# Mutations in a minibinder directed at a bacterial VapC toxin

The target is a bacterial VapC family toxin from a type II toxin-antitoxin system.

Target sequence: MRYYLDTAPIIYTVETVVQFAPRVDAILARAGLVLITSEMARLECRVKPLRDGNATLLKDFDDYFANTIVELVSLTRDVIDRATEIRAQYNFKTPDSLHLAAAVQARCDVFLTNDLRLSRFTGLTIEVV

Starting binder, 66 residues: QLTEEEEEDDEEMMAYLRQHLTGDQAEYYMGKFRRIREFYKRRGKSRRAARRAFLNLITAVLARMQ

The two are predicted to dock like this:
């Protein structure tokens, strides 16, 4: 099972956000998951620790991307073009469209997100935490 | 300092990796296993969860080599 992680699930598990981490961690403990994300998630995760000067948290995110994520999808021209099509069809915000495009490009089976509004997307299975 | 259980995990994991990978590759991925374990320990997450996370990773890596 190729699982694409949206930014929020990554934050929940890396920062151990009490309200959400148990649910995300239970999903991530399933056997046979291949964890995939993109440079878009890396960008979004790193904003707050950089802004706050939190070097420990920044390193925690960087370690997660390096050691636990199997594939980090680049934001290539092809991904961006697909995100354009997704945004045109569904009117999602640009960050969400880039995440979905990266997930489709990487042939993910499931898109894991905290945003129920993305459930309208028909390009792959959406699982909401 | 590793616990007895962690030492057993290391021995089992290295044996598994050497069955499928070159010596250099096996050492590289053993390094990833150790880093994942430390990441989980710092967050109070279980040894079993760390081992599962690594097994999912390495299974995917080995499948892509085919």
């Amino acid at each position: 099972m190729r699982y694409y992680l949206d930014t929020a699930p990554i934050i929940y598990t890396v920062e151990t956000v009490v309200q959400f981490a148990p649910r995300v961690d239970a999903i991530l403990a399933r056997a046979g998951l291949v964890l995939i994300t993109s440079e878009m998630a890396r960008l979004e995760c790193r904003v707050k620790p950089l802004r706050d000067g939190n070097a420990t948290l920044l390193k925690d995110f960087d370690d997660y991307f390096a050691n636990t994520i199997v594939e980090l999808v680049s934001l290539t021209r092809d991904v961006i073009d697909r995100a354009t099509e997704i945004r045109a069809q569904y009117n999602f915000k640009t960050p969400d469209s880039l995440h979905l495009a990266a997930a489709v490009q990487a042939r993910c089976d499931v898109f894991l997100t905290n945003d129920l509004r993305l459930s309208r997307f028909t390009g792959l299975t959406i699982e909401v935490v | 300092q590793l616990t007895e259980e962690e030492e057993e995990d290391d021995e089992e994991m290295m044996a598994y990796l050497r069955q499928h990978l070159t010596g250099d590759q096996a050492e590289y991925y053993m390094g990833k296993f150790r880093r994942i374990r430390e990441f989980y320990k710092r967050r109070g997450k279980s040894r079993r969860a760390a081992r599962r996370a690594f097994l999912n990773l390495i299974t995917a890596v080995l499948a892509r080599m085919q």

The site includes the target's hydrophobic V14, V34 and V70, acidic D25 and D60, polar N67, and a loop spanning R30 to G32. The binder meets it with helices 2 and 3 and their connecting loop. All structures and effects on binding are computational predictions, not measurements. Each round mutates the best design so far, called the parent.

## Round 1: R to M at position 52

This mutation is predicted to leave binding unchanged. On binder helix 3, R52 rests against target A29 and A31, whereas methionine keeps only A31. Neither the charge nor the A29 contact seems essential.

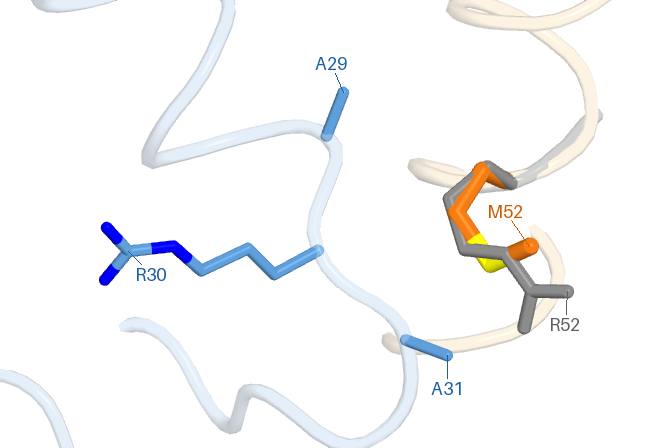
R to M at position 52 near target A29, R30 and A31, with the old side chain gray, the new one orange and target residues blue. Only one of the repeated predictions is pictured each time, with dashes for its possible hydrogen bonds; the description keeps to bonds found in a majority of the models.

## Round 2: N to I at position 56

Modelled engagement falls, and the binder cannot be placed reliably. The parent's N56, on helix 3, hydrogen-bonds to the backbone of target R30 and G32. Isoleucine's side chain cannot form these bonds, which probably explains the loss.

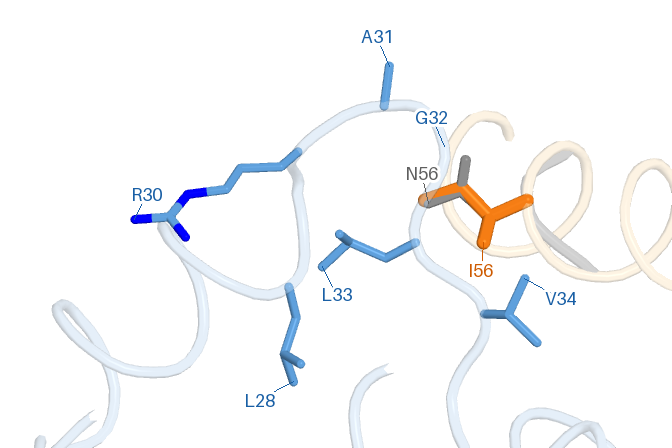
N to I at position 56, overlaid on the parent's pose beside target R30 to L33.

## Round 3: R to Y at position 42, L to N at position 57

This variant models as a much weaker binder, with no dependable pose. It gives up a salt bridge from helix 2's R42 to target D60, and replaces helix 3's hydrophobic L57, against target V70, with a polar residue. Either could be responsible.

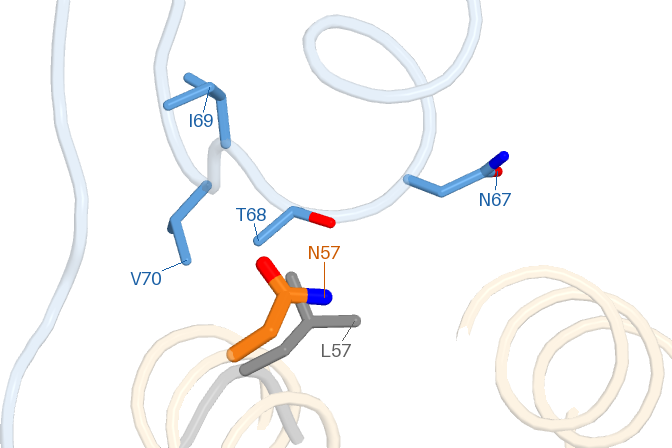
L to N at position 57, overlaid on the parent's pose near target N67 to V70.

## Round 4: R to E at position 35, I to M at position 36

With both in place, the binder is expected to underperform the parent badly, and its placement is uncertain. Both original helix 2 residues touch target N67, R35 with a hydrogen bond. Glutamate reverses a charge and methionine is longer and more flexible, but their effects cannot be separated.

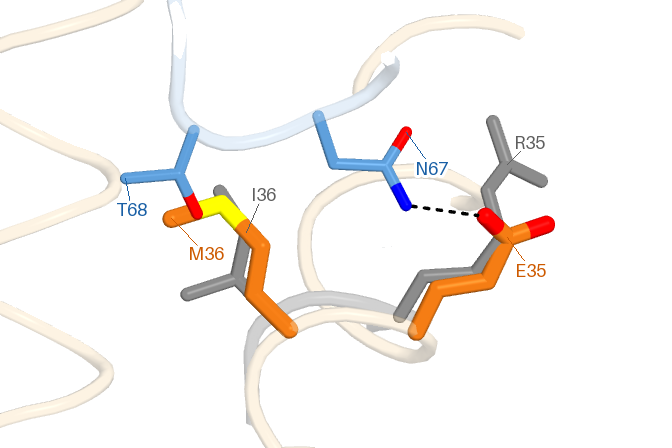
R to E at position 35 and I to M at position 36, near target N67 and T68.

## Round 5: K to V at position 32, R to Q at position 52

Predicted affinity matches the parent's. On helix 2, V32 touches target N67 but loses lysine's hydrogen bonds to that residue and the target's A66 backbone. Binder Q52 keeps target A31, and binder N56 gains contact with it. The lysine's bonds appear dispensable in this combination.

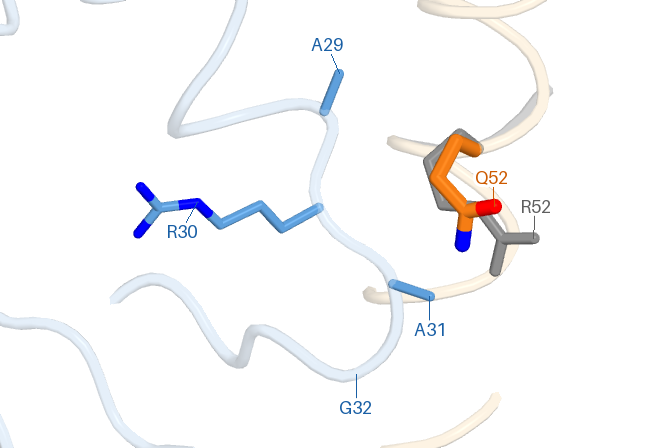
R to Q at position 52 beside target A29 to G32.

## Round 6: R to E at position 43

Computed binding is sharply down, and no convincing pose emerges. The parent's R43, on helix 2, forms a salt bridge with target D60 and hydrogen-bonds to the target's V14 backbone. Glutamate can replace neither interaction and probably repels D60.

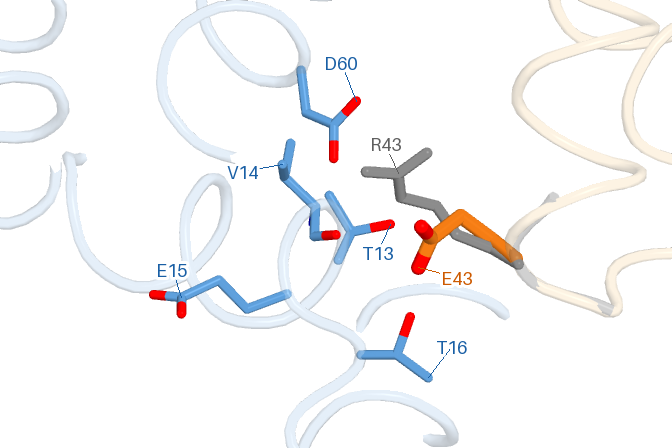
R to E at position 43, overlaid on the parent's pose near target V14 and D60.

## Round 7: K to Y at position 32, K to F at position 45

The model estimates that this pair greatly diminishes binding, leaving the pose unresolved. Phenylalanine removes the binder loop's salt bridge to target D25 and its side-chain hydrogen bonding at target T13. That is a plausible cause, although the bulk of binder Y32 near target N67 could also interfere.

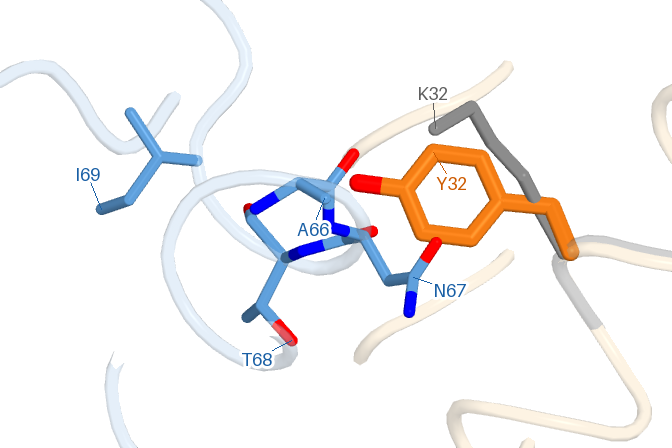
K to Y at position 32, overlaid on the parent's pose near target A66 and N67.

## Round 8: I to V at position 36

Predicted engagement improves, and this variant becomes the parent. Both side chains lie against target N67. The smaller valine may fit more comfortably, but the contacts do not explain the gain.

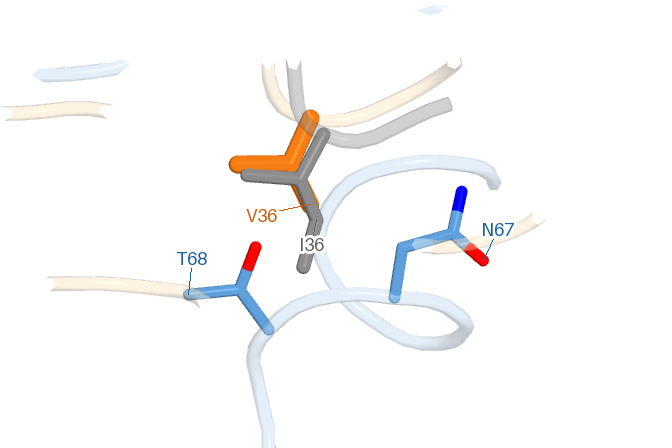
I to V at position 36 beside target N67 and T68.

## Round 9: K to R at position 45, L to Y at position 57

The variant models as a stronger binder, and both mutations are carried forward. Binder R45 preserves the salt bridge to target D25 and the hydrogen bond to the target's T13 backbone. Where leucine reaches only target V70, Y57 spreads across N67, T68, I69 and V70, and binder R64 now also rests on V70. The broad aromatic contact may help, but neither mutation is tested alone.

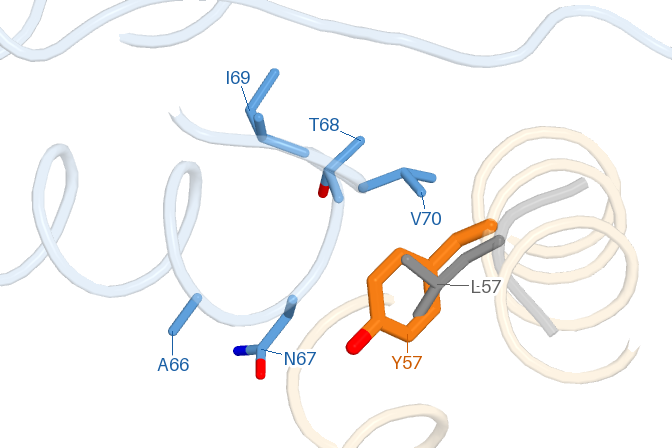
L to Y at position 57 alongside target N67 to V70.

## Round 10: A to V at position 49

With valine here, the binder is predicted to outbind the parent, which it replaces. On helix 3, alanine makes no lasting target contact, whereas valine reaches target D25. Binder Y40 and R45 also gain contact with target T13 and T16, respectively. The added bulk may fill a gap and settle the neighboring loop.

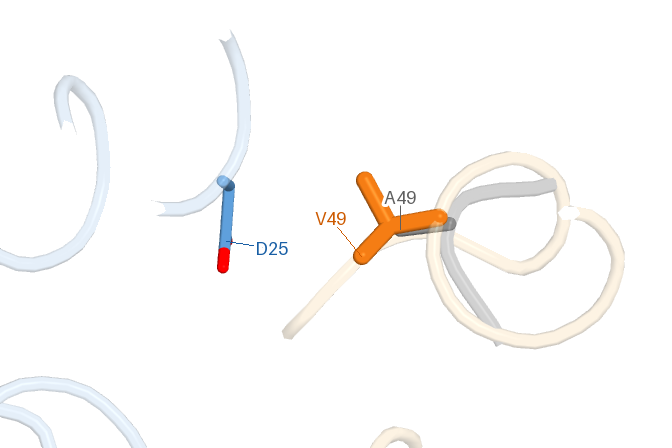
A to V at position 49 next to target D25.

## Round 11: R to F at position 51

Computed affinity is level with the parent's, so the mutation is not kept. Neither residue at this helix 3 position engages the target consistently, so the aromatic ring apparently has no partner.

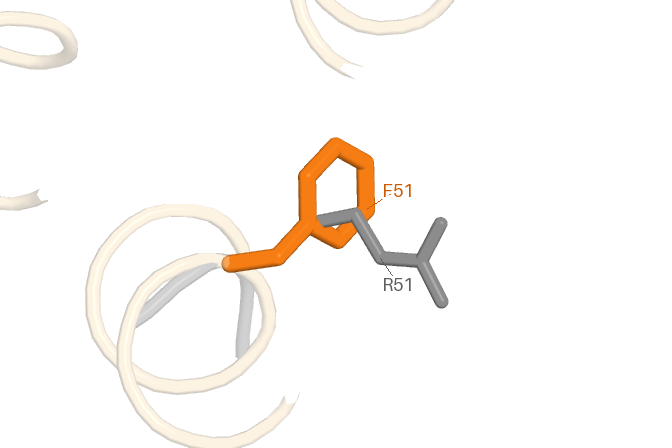
R to F at position 51, with no target residue close enough to draw.

## Round 12: R to E at position 48

Predicted binding is flat. Binder N56 gains a hydrogen bond to the target's L28 backbone, but position 48, on helix 3, has no stable target contact before or after. That may be why this charge reversal is tolerated, unlike the one at position 43.

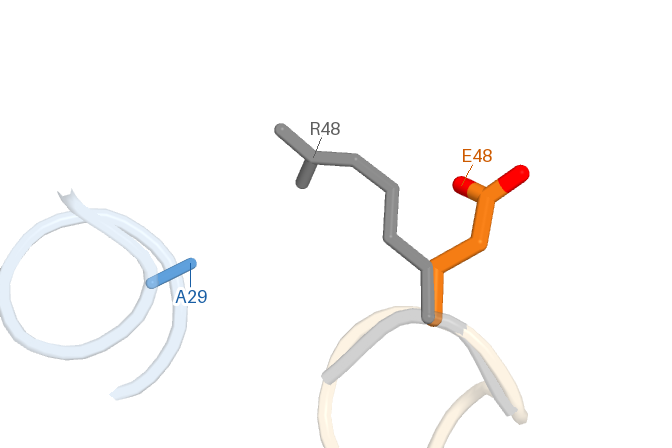
R to E at position 48 near target A29.

## Round 13: E to R at position 11

The model estimates no change in binding. This residue sits on binder helix 1, away from the interface, where neither charge finds a target partner.

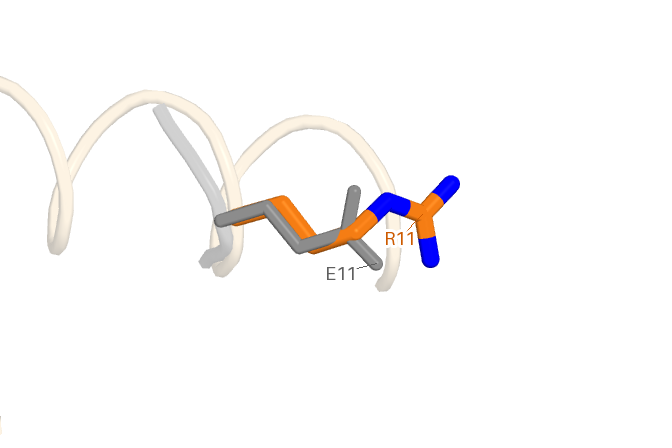
E to R at position 11, with no target residue within drawing range.

## Round 14: Y to E at position 40, N to L at position 56

Modelled engagement drops steeply, with no trustworthy pose. Leucine, like isoleucine earlier, lacks the amide that binds the target's R30 and G32 backbone. Glutamate also replaces helix 2's aromatic contact with target T13, so position 56 cannot be assigned the whole loss.

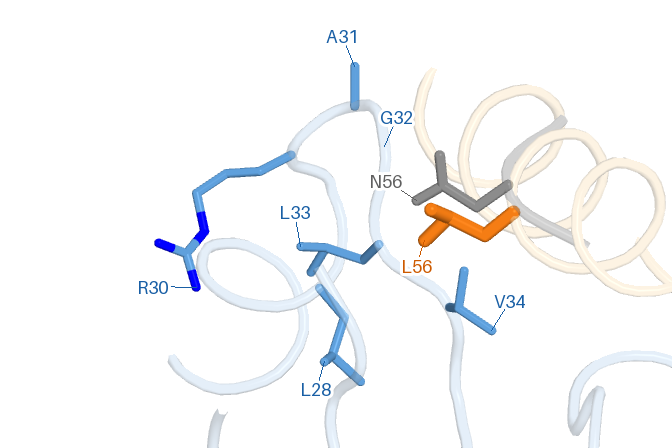
N to L at position 56, overlaid on the parent's pose beside target R30 to L33.

## Round 15: R to M at position 64

The variant models as no different in binding. Near the end of helix 3, R64 lies against target V70 and hydrogen-bonds to its backbone, while methionine only grazes it. These peripheral contacts seem to contribute little.

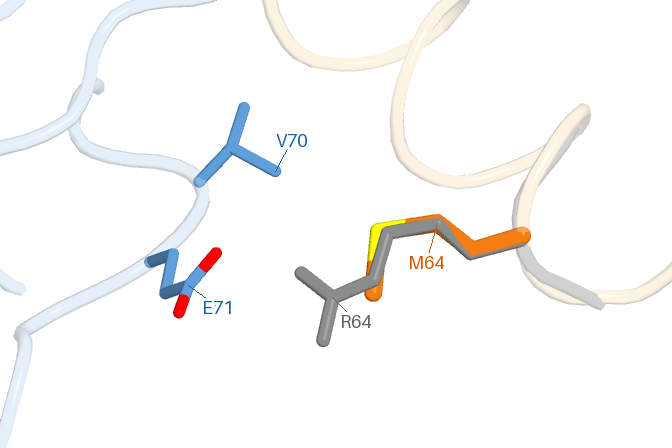
R to M at position 64 near target V70 and E71.

## Round 16: V to M at position 49

With methionine here, the binder is expected to match the parent, and valine stays. Contact with target D25 persists, although binder Y40 loses target T13. Reaching D25 seems to matter more than the side chain's exact shape.

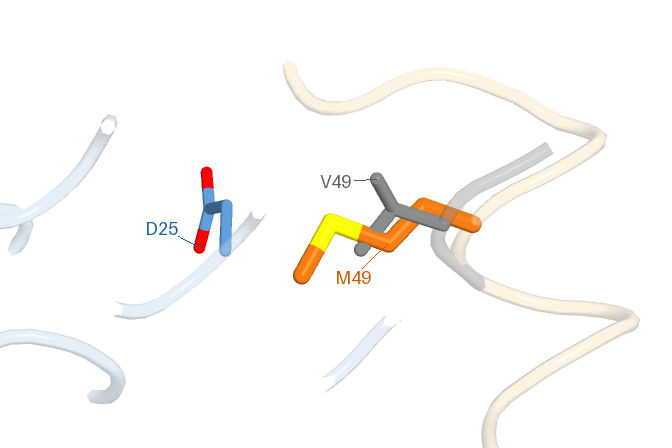
V to M at position 49 next to target D25.

## Round 17: A to G at position 53

Predicted affinity is comparable to the parent's. Neither helix 3 residue holds a target contact, and small packing shifts at binder N56 and R43 have no evident net effect. Alanine, which generally suits helices better, remains.

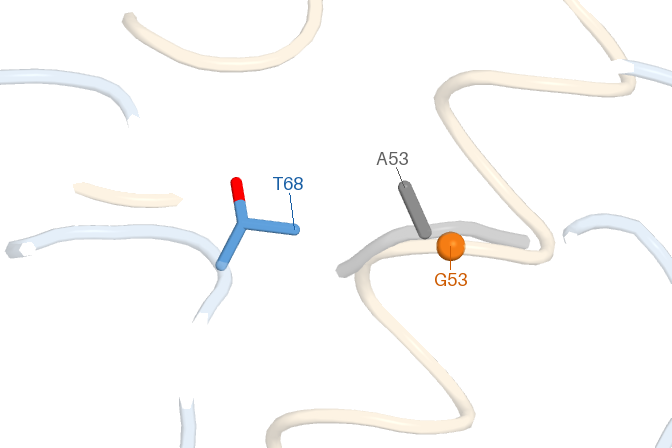
A to G at position 53 near target T68.

## Round 18: V to A at position 49, R to K at position 64

Computed binding is down, and the parent stands. Binder A49 no longer reaches target D25, Y40 and R45 lose target T13 and T16 respectively, and K64 only brushes target V70. Since valine outperformed alanine earlier and position 64 tolerated methionine, position 49 is the likelier cause, though it is not isolated here.

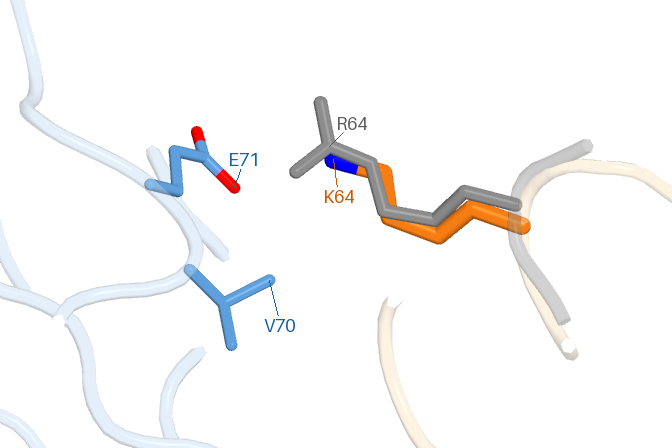
R to K at position 64 near target V70 and E71.

## The resulting design

The best design comes from round 10 and carries V36, R45, V49 and Y57. It is predicted to bind far better than the starting binder, with a confidently modelled interface.

Final sequence: QLTEEEEEDDEEMMAYLRQHLTGDQAEYYMGKFRRVREFYKRRGRSRRVARRAFLNYITAVLARMQ

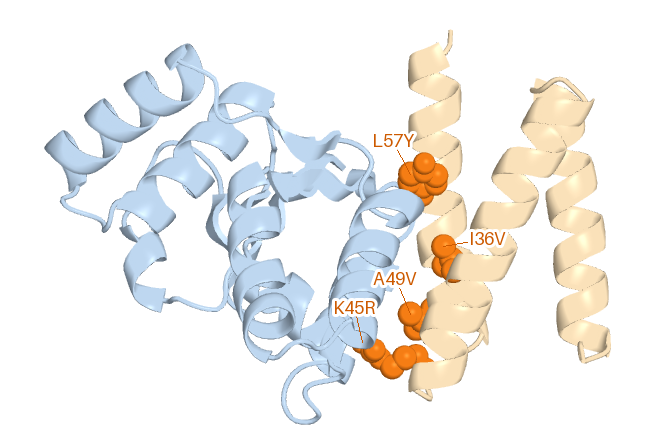
The final complex, with the target pale blue, the binder pale orange and the mutated side chains as orange spheres.

## What the predictions favor

The predictions favor positive binder side chains facing the target's acids: R43 and R42 at D60, and R45 at D25, with R43 the only one tested alone. They also favor asparagine at binder position 56, where it hydrogen-bonds to the target's loop backbone.

Around these anchors, the preferred packing comes from binder V36 against target N67, valine or methionine at binder position 49 against target D25, and binder Y57, introduced alongside R45, across target N67 to V70. Binder F39, against target V14, D60 and Y64, and binder A60, against target V34 and V70, complete the hydrophobic contact but are untested.

Binder positions 11, 48, 51, 52, 53 and 64 tolerate substitution with no predicted gain. The models argue against an acid at position 43, an aliphatic residue at position 56 and alanine at position 49. Removing the positive charge at 35, 42 or 45 also looks risky, though that evidence comes only from paired mutations.